User: The target is a bacterial carboxymuconolactone decarboxylase family protein, with this sequence: SDTALGNYLAFQNAKTTFSNKEKQAVNLVVSQVNECLYCQSAHTLLGKLNGLTEEQTIEIRKGSASFDKRLDVLVTLAKEITAKKGFASTEA

The starting design is a 94-residue minibinder: MSSFRKAMRAFLRALERLARRNPKIQPLADRLARRKPTISPEEFAEFLFQIMEEAFRALRESPDSSDEDDDELNNAADEAANALAEEHNAARRS

Where do they meet?

Expert: The binder's third and fourth helices lie against a mostly helical site. It includes the target's polar N20, K23, Q24 and N27, a stretch from C36 to H43 containing Y38, and then L45, L46, L49 and N50. All structures here are computed, and every effect on binding is a judgment from a model's assessment of the interface, not a measurement.

User: Taking the starting design as the template, what do the binder edits F49P and F56Y do together?

Expert: This mutant is predicted to bind much more weakly. In the template, F49 rests on the target's A42 and L45, and F56 on its L46 and L49. The mutant has no reliable pose. Proline may disrupt helix 3, but the two effects cannot be separated.

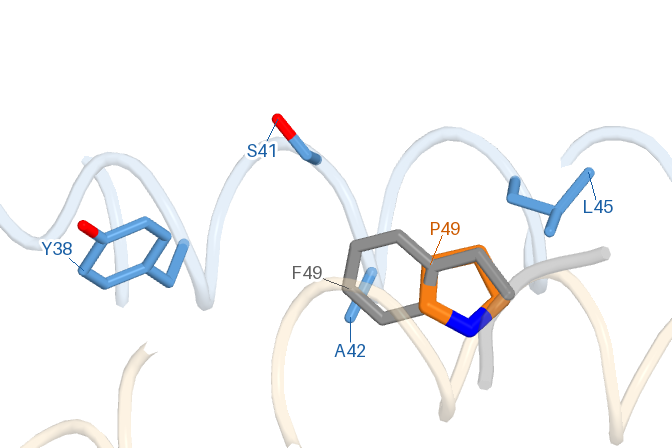
F49P near target Y38, S41, A42 and L45, with the old side chain gray, the new one orange and target residues blue. Each close-up shows one of several predicted models, with close polar atoms joined by dashes; a bond that most other predictions lack is treated as absent in the text.

User: What about R60Y?

Expert: Predicted binding is far worse. R60 hydrogen-bonds to the target's N50 and the backbone of its L49, while the tyrosine mutant cannot be placed with confidence. A rigid ring probably cannot reproduce those bonds.

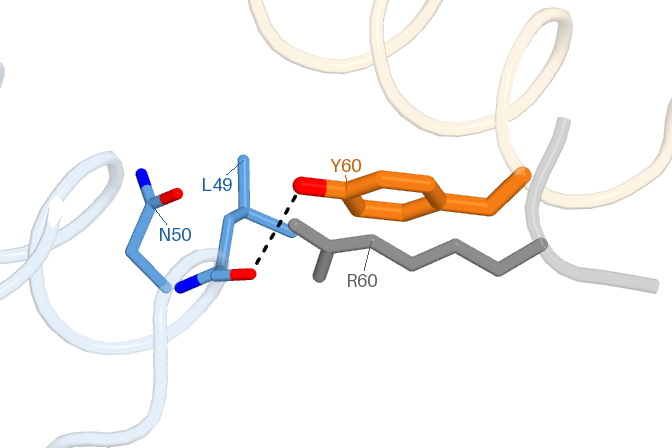
R60Y beside target L49 and N50.

User: And F56H?

Expert: It is predicted to bind much worse. F56 covers the target's L46 and L49, and no dependable pose emerges with histidine. The smaller, more polar ring is presumably a poor partner for leucines.

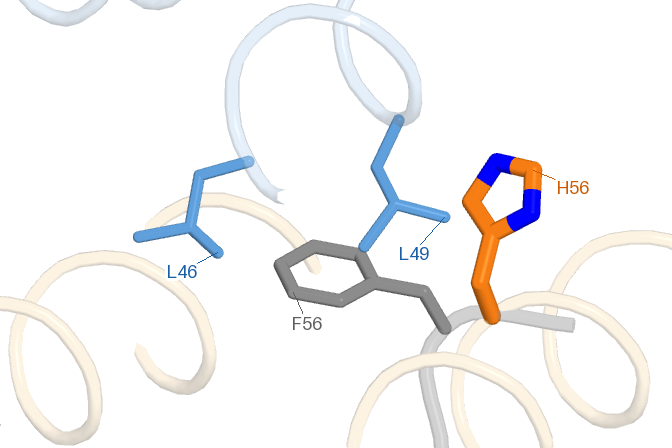
F56H, laid onto the template's pose, with target L46 and L49.

User: How does R60E fare?

Expert: The prediction is weaker binding, with an uncertain pose. Arginine can donate a hydrogen bond to the backbone carbonyl of target L49. Glutamate cannot, which may explain the loss.

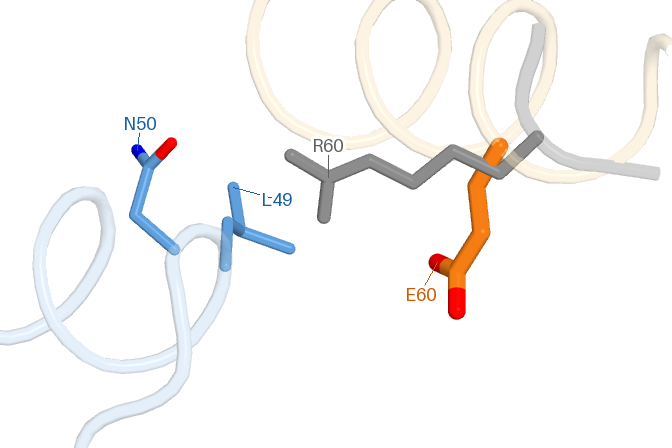
R60E near target L49 and N50.

User: What happens with D78Y, on helix 4?

Expert: The mutant is predicted to bind far more weakly. D78 hydrogen-bonds to the target's Q24 and N27, whereas Y78 yields no trustworthy pose. The ring may be too bulky for this polar spot.

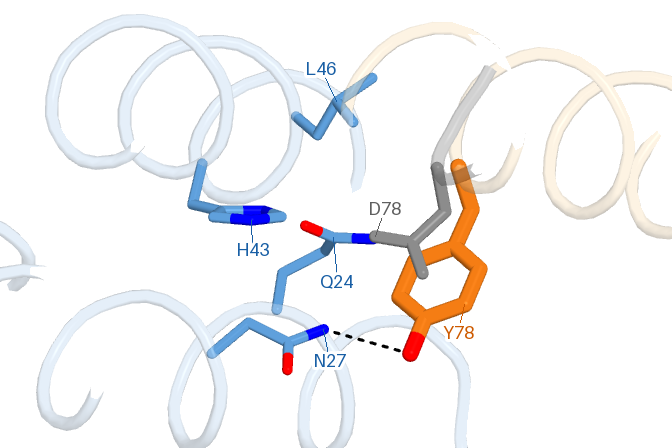
D78Y among target Q24, N27, H43 and L46.

User: And R60S?

Expert: Serine is predicted to bind worse, with no clear placement. It is probably too short to reach target L49 and N50. Taken with tyrosine and glutamate, this suggests the position needs a long, flexible hydrogen-bond donor.

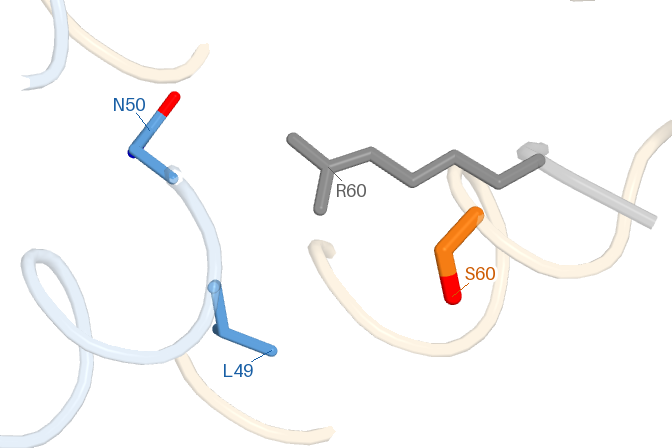
R60S alongside target L49 and N50.

User: What about F49I with F56L?

Expert: Much weaker binding is predicted, and the pose is unresolved. Both side chains stay hydrophobic, but may cover the target's A42, L45, L46 and L49 less fully than the two rings do. Neither edit can be singled out.

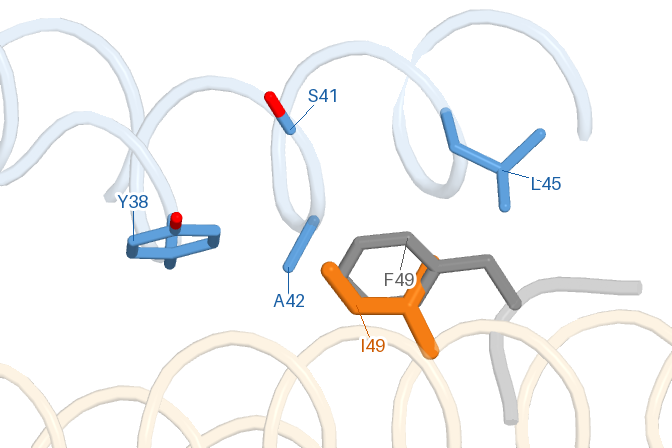
F49I with target Y38, S41, A42 and L45.

User: What does H88E do?

Expert: It is predicted to bind more tightly, and becomes the template. H88 only packs against target Y38. E88 contacts the target's C36, L37 and Y38 and hydrogen-bonds to the backbone of the last two, while binder L84 also settles against Y38. A carboxylate suits exposed backbone NH groups, which probably explains the gain.

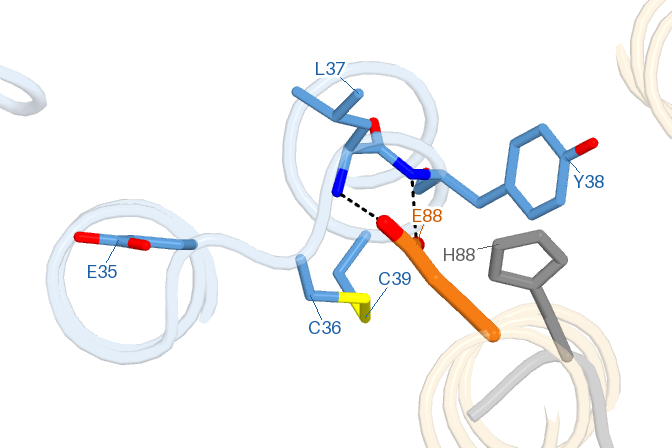
H88E beside the target stretch from E35 to C39.

User: And A81V?

Expert: This mutant is predicted to bind better, so valine is carried forward. Alanine hardly reaches the target's C39, A42 and H43, while valine packs against all three, apparently filling a small gap. Binder E53 also gains contact with target L49, and binder N74 a hydrogen bond to target Q24, though binder F49 loses target S41.

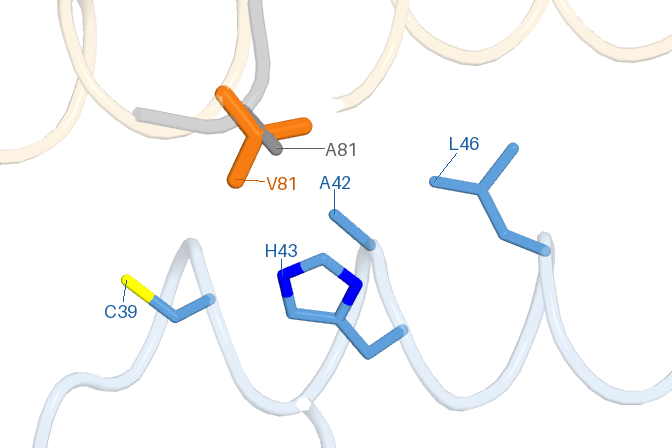
A81V facing target C39, A42, H43 and L46.

User: How about M52K with V81L?

Expert: The pair is predicted to bind far worse, without a credible pose. In the template, M52 grazes target L49 and V81 fits against target C39, A42 and H43. A charge near the leucine, crowding at position 81, or both could be responsible.

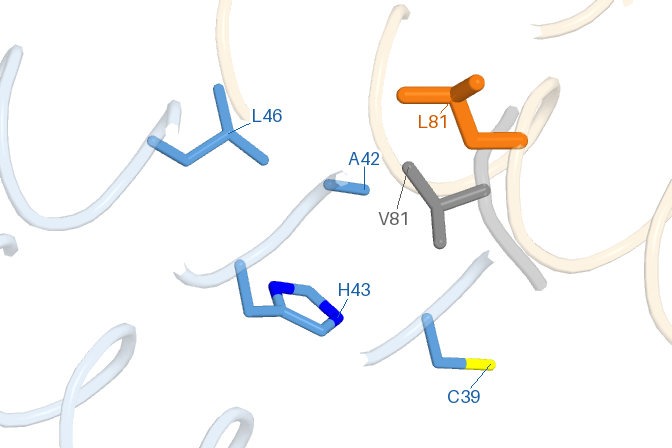
V81L, laid onto the template's pose, near target C39, A42, H43 and L46.

User: What about F56L with D71E?

Expert: Binding is predicted to weaken. L56 keeps target L49 but loses L46. At position 71, a hydrogen bond to target N20 gives way to a salt bridge with target K23. Binder R57 gains contact with target L49, and binder N74 loses target Q24. Reduced leucine coverage is a plausible cause, though the edits are not isolated.

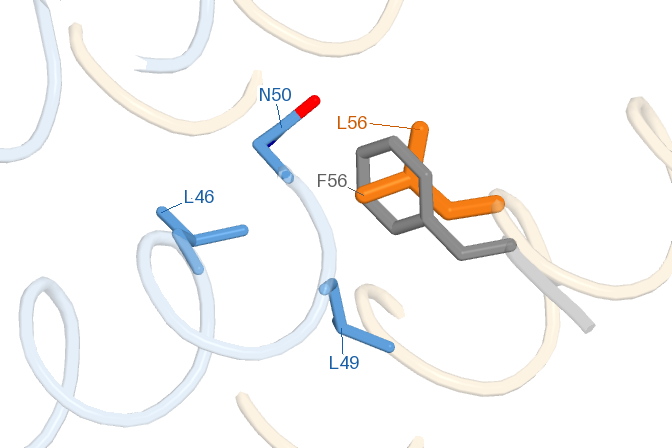
F56L against target L46, L49 and N50.

User: And L48F?

Expert: It is predicted to bind worse. Neither leucine nor phenylalanine here touches the target consistently. Binder M52 gains target L46 while binder E53 loses target L49, so the effect may be indirect. The contacts do not really explain it.

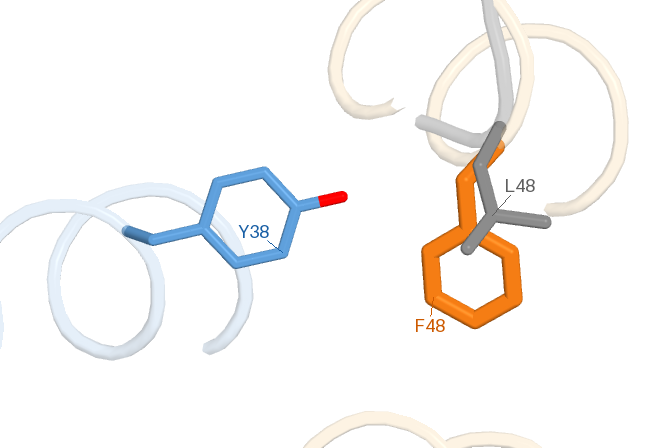
L48F with target Y38.

User: What does D78N do?

Expert: Predicted binding is essentially unchanged, and the template keeps aspartate. In the current pose, either side chain hydrogen-bonds to target Q24. Given the tyrosine result, compact size and hydrogen bonding seem to matter more than charge.

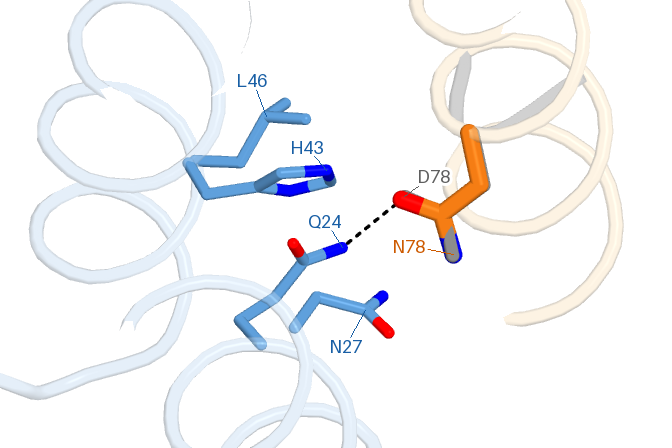
D78N among target Q24, N27, H43 and L46.

User: And E53D?

Expert: This mutant is predicted to bind more weakly. E53 lies against the target's L45 and L49, but D53 reaches only L45. Glutamate's extra methylene probably provides useful packing, despite its charged tip.

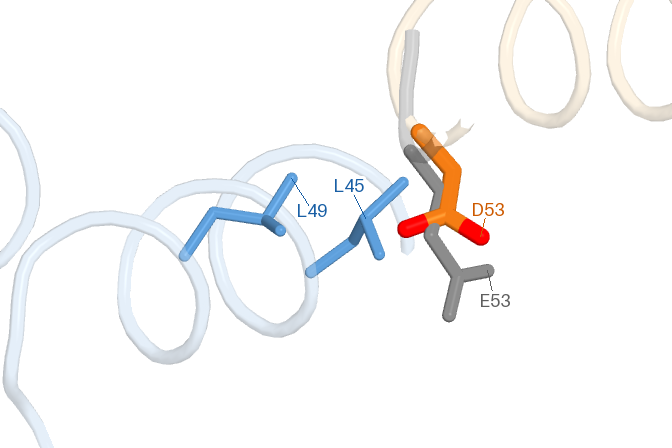
E53D next to target L45 and L49.

User: What about D70R with A85V?

Expert: Together they are predicted to bind much worse. D70 brushes the target's N20 and N50, and R70 only N20. A85 skims target C36 and C39, whereas V85 packs on C39. Binder E42 loses its backbone hydrogen bond to target Y38. Valine might push that end of the interface apart, but these modest shifts leave the size of the drop unexplained.

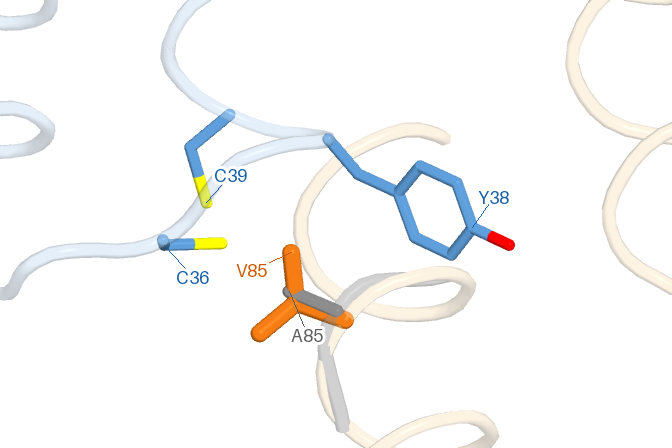
A85V near target C36, Y38 and C39.

User: How does A77E fare?

Expert: The prediction is far weaker binding. A77 sits against target L46, and the glutamate mutant has no convincing pose. Burying a charge against that leucine is probably costly.

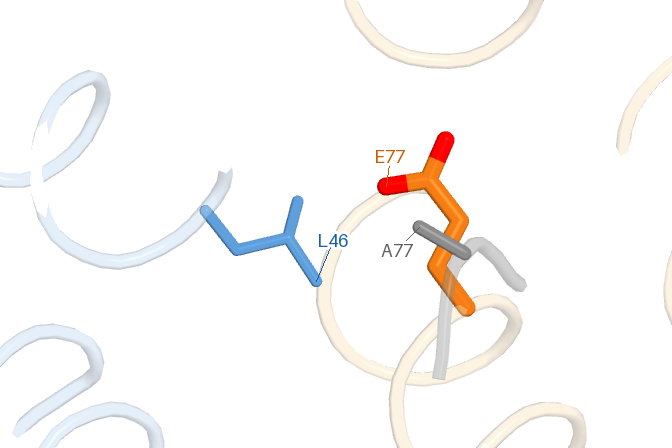
A77E facing target L46.

User: And V81I with E88H?

Expert: This pair is predicted to bind worse. I81 keeps the target's C39, A42 and H43 and adds L46, which binder A77 loses. H88 only grazes target E35 and Y38, where E88 packs on Y38. Binder E42 swaps its backbone hydrogen bond to that tyrosine for packing and a different hydrogen bond, and binder R57 gains target L49. Undoing H88E plausibly contributes, so isoleucine's own effect is unclear.

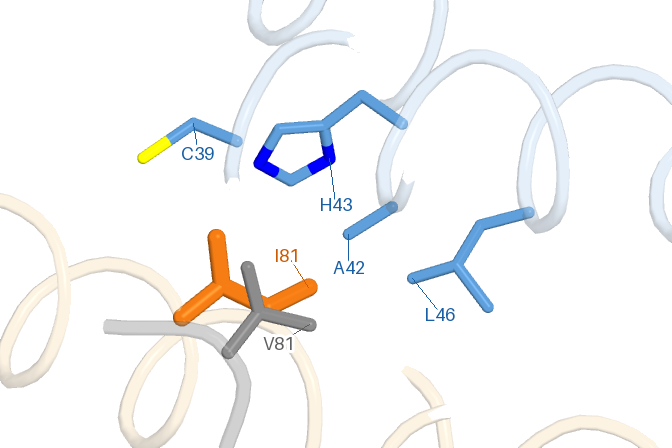
V81I amid target C39, A42, H43 and L46.

User: What happens with E42P and A77Y?

Expert: The mutant is predicted to bind more tightly and becomes the template. P42 has no stable target contact, and binder A45 takes over the backbone hydrogen bond to target Y38. Y77 packs on target L46, as alanine does. Binder F49 gains target S41 and L45, while binder V81 loses target H43 and binder E88 loses target Y38. The ring may cover the leucine better, or proline may reposition helix 3, so neither gets sole credit.

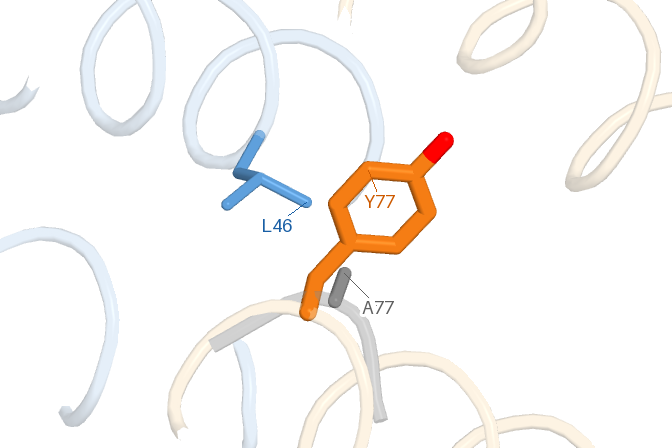
A77Y beside target L46.

User: And F56Y by itself?

Expert: It is predicted to bind much more weakly. F56 packs on target L46 and L49, and with tyrosine the pose becomes unreliable. The only addition is a hydroxyl, which suggests a snug, nonpolar spot.

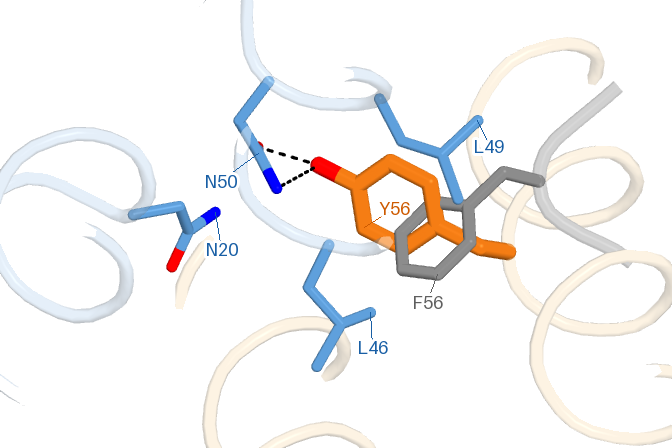
F56Y with target N20, L46, L49 and N50.

User: Which design comes out best overall?

Expert: The one carrying H88E, A81V, E42P and A77Y, which is predicted to bind far better than the start and has a confidently modelled interface. Its sequence is: MSSFRKAMRAFLRALERLARRNPKIQPLADRLARRKPTISPPEFAEFLFQIMEEAFRALRESPDSSDEDDDELNNAYDEAVNALAEEENAARRS

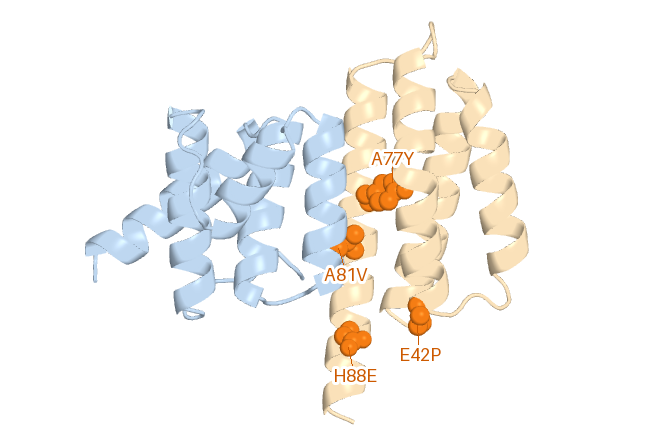
The final complex, with the target pale blue, the binder pale orange and side chains that differ from the start as orange spheres.

User: What does this target want from a binder?

Expert: The predictions favor nonpolar cover for the target's L45, L46 and L49. The binder supplies it with F49, M52, the stem of E53, Y77 and especially F56, where every mutant with a replacement fares worse. They also favor valine over alanine at binder position 81, against target C39 and A42. Binder A45 and L84 flank target Y38, and glutamate is preferred to histidine at 88, although its contacts do not persist in the final model.

On the polar side, the predictions favor binder R60 bonding to the backbone of target L49, and a compact aspartate or asparagine at 78 facing target Q24. Binder D71, N74 and N75 complete a network with the target's N20, K23, Q24 and N50.

The things to avoid are polar groups at binder position 56, a negative charge at 77, a bulky ring at 78, shortening E53 and replacing R60.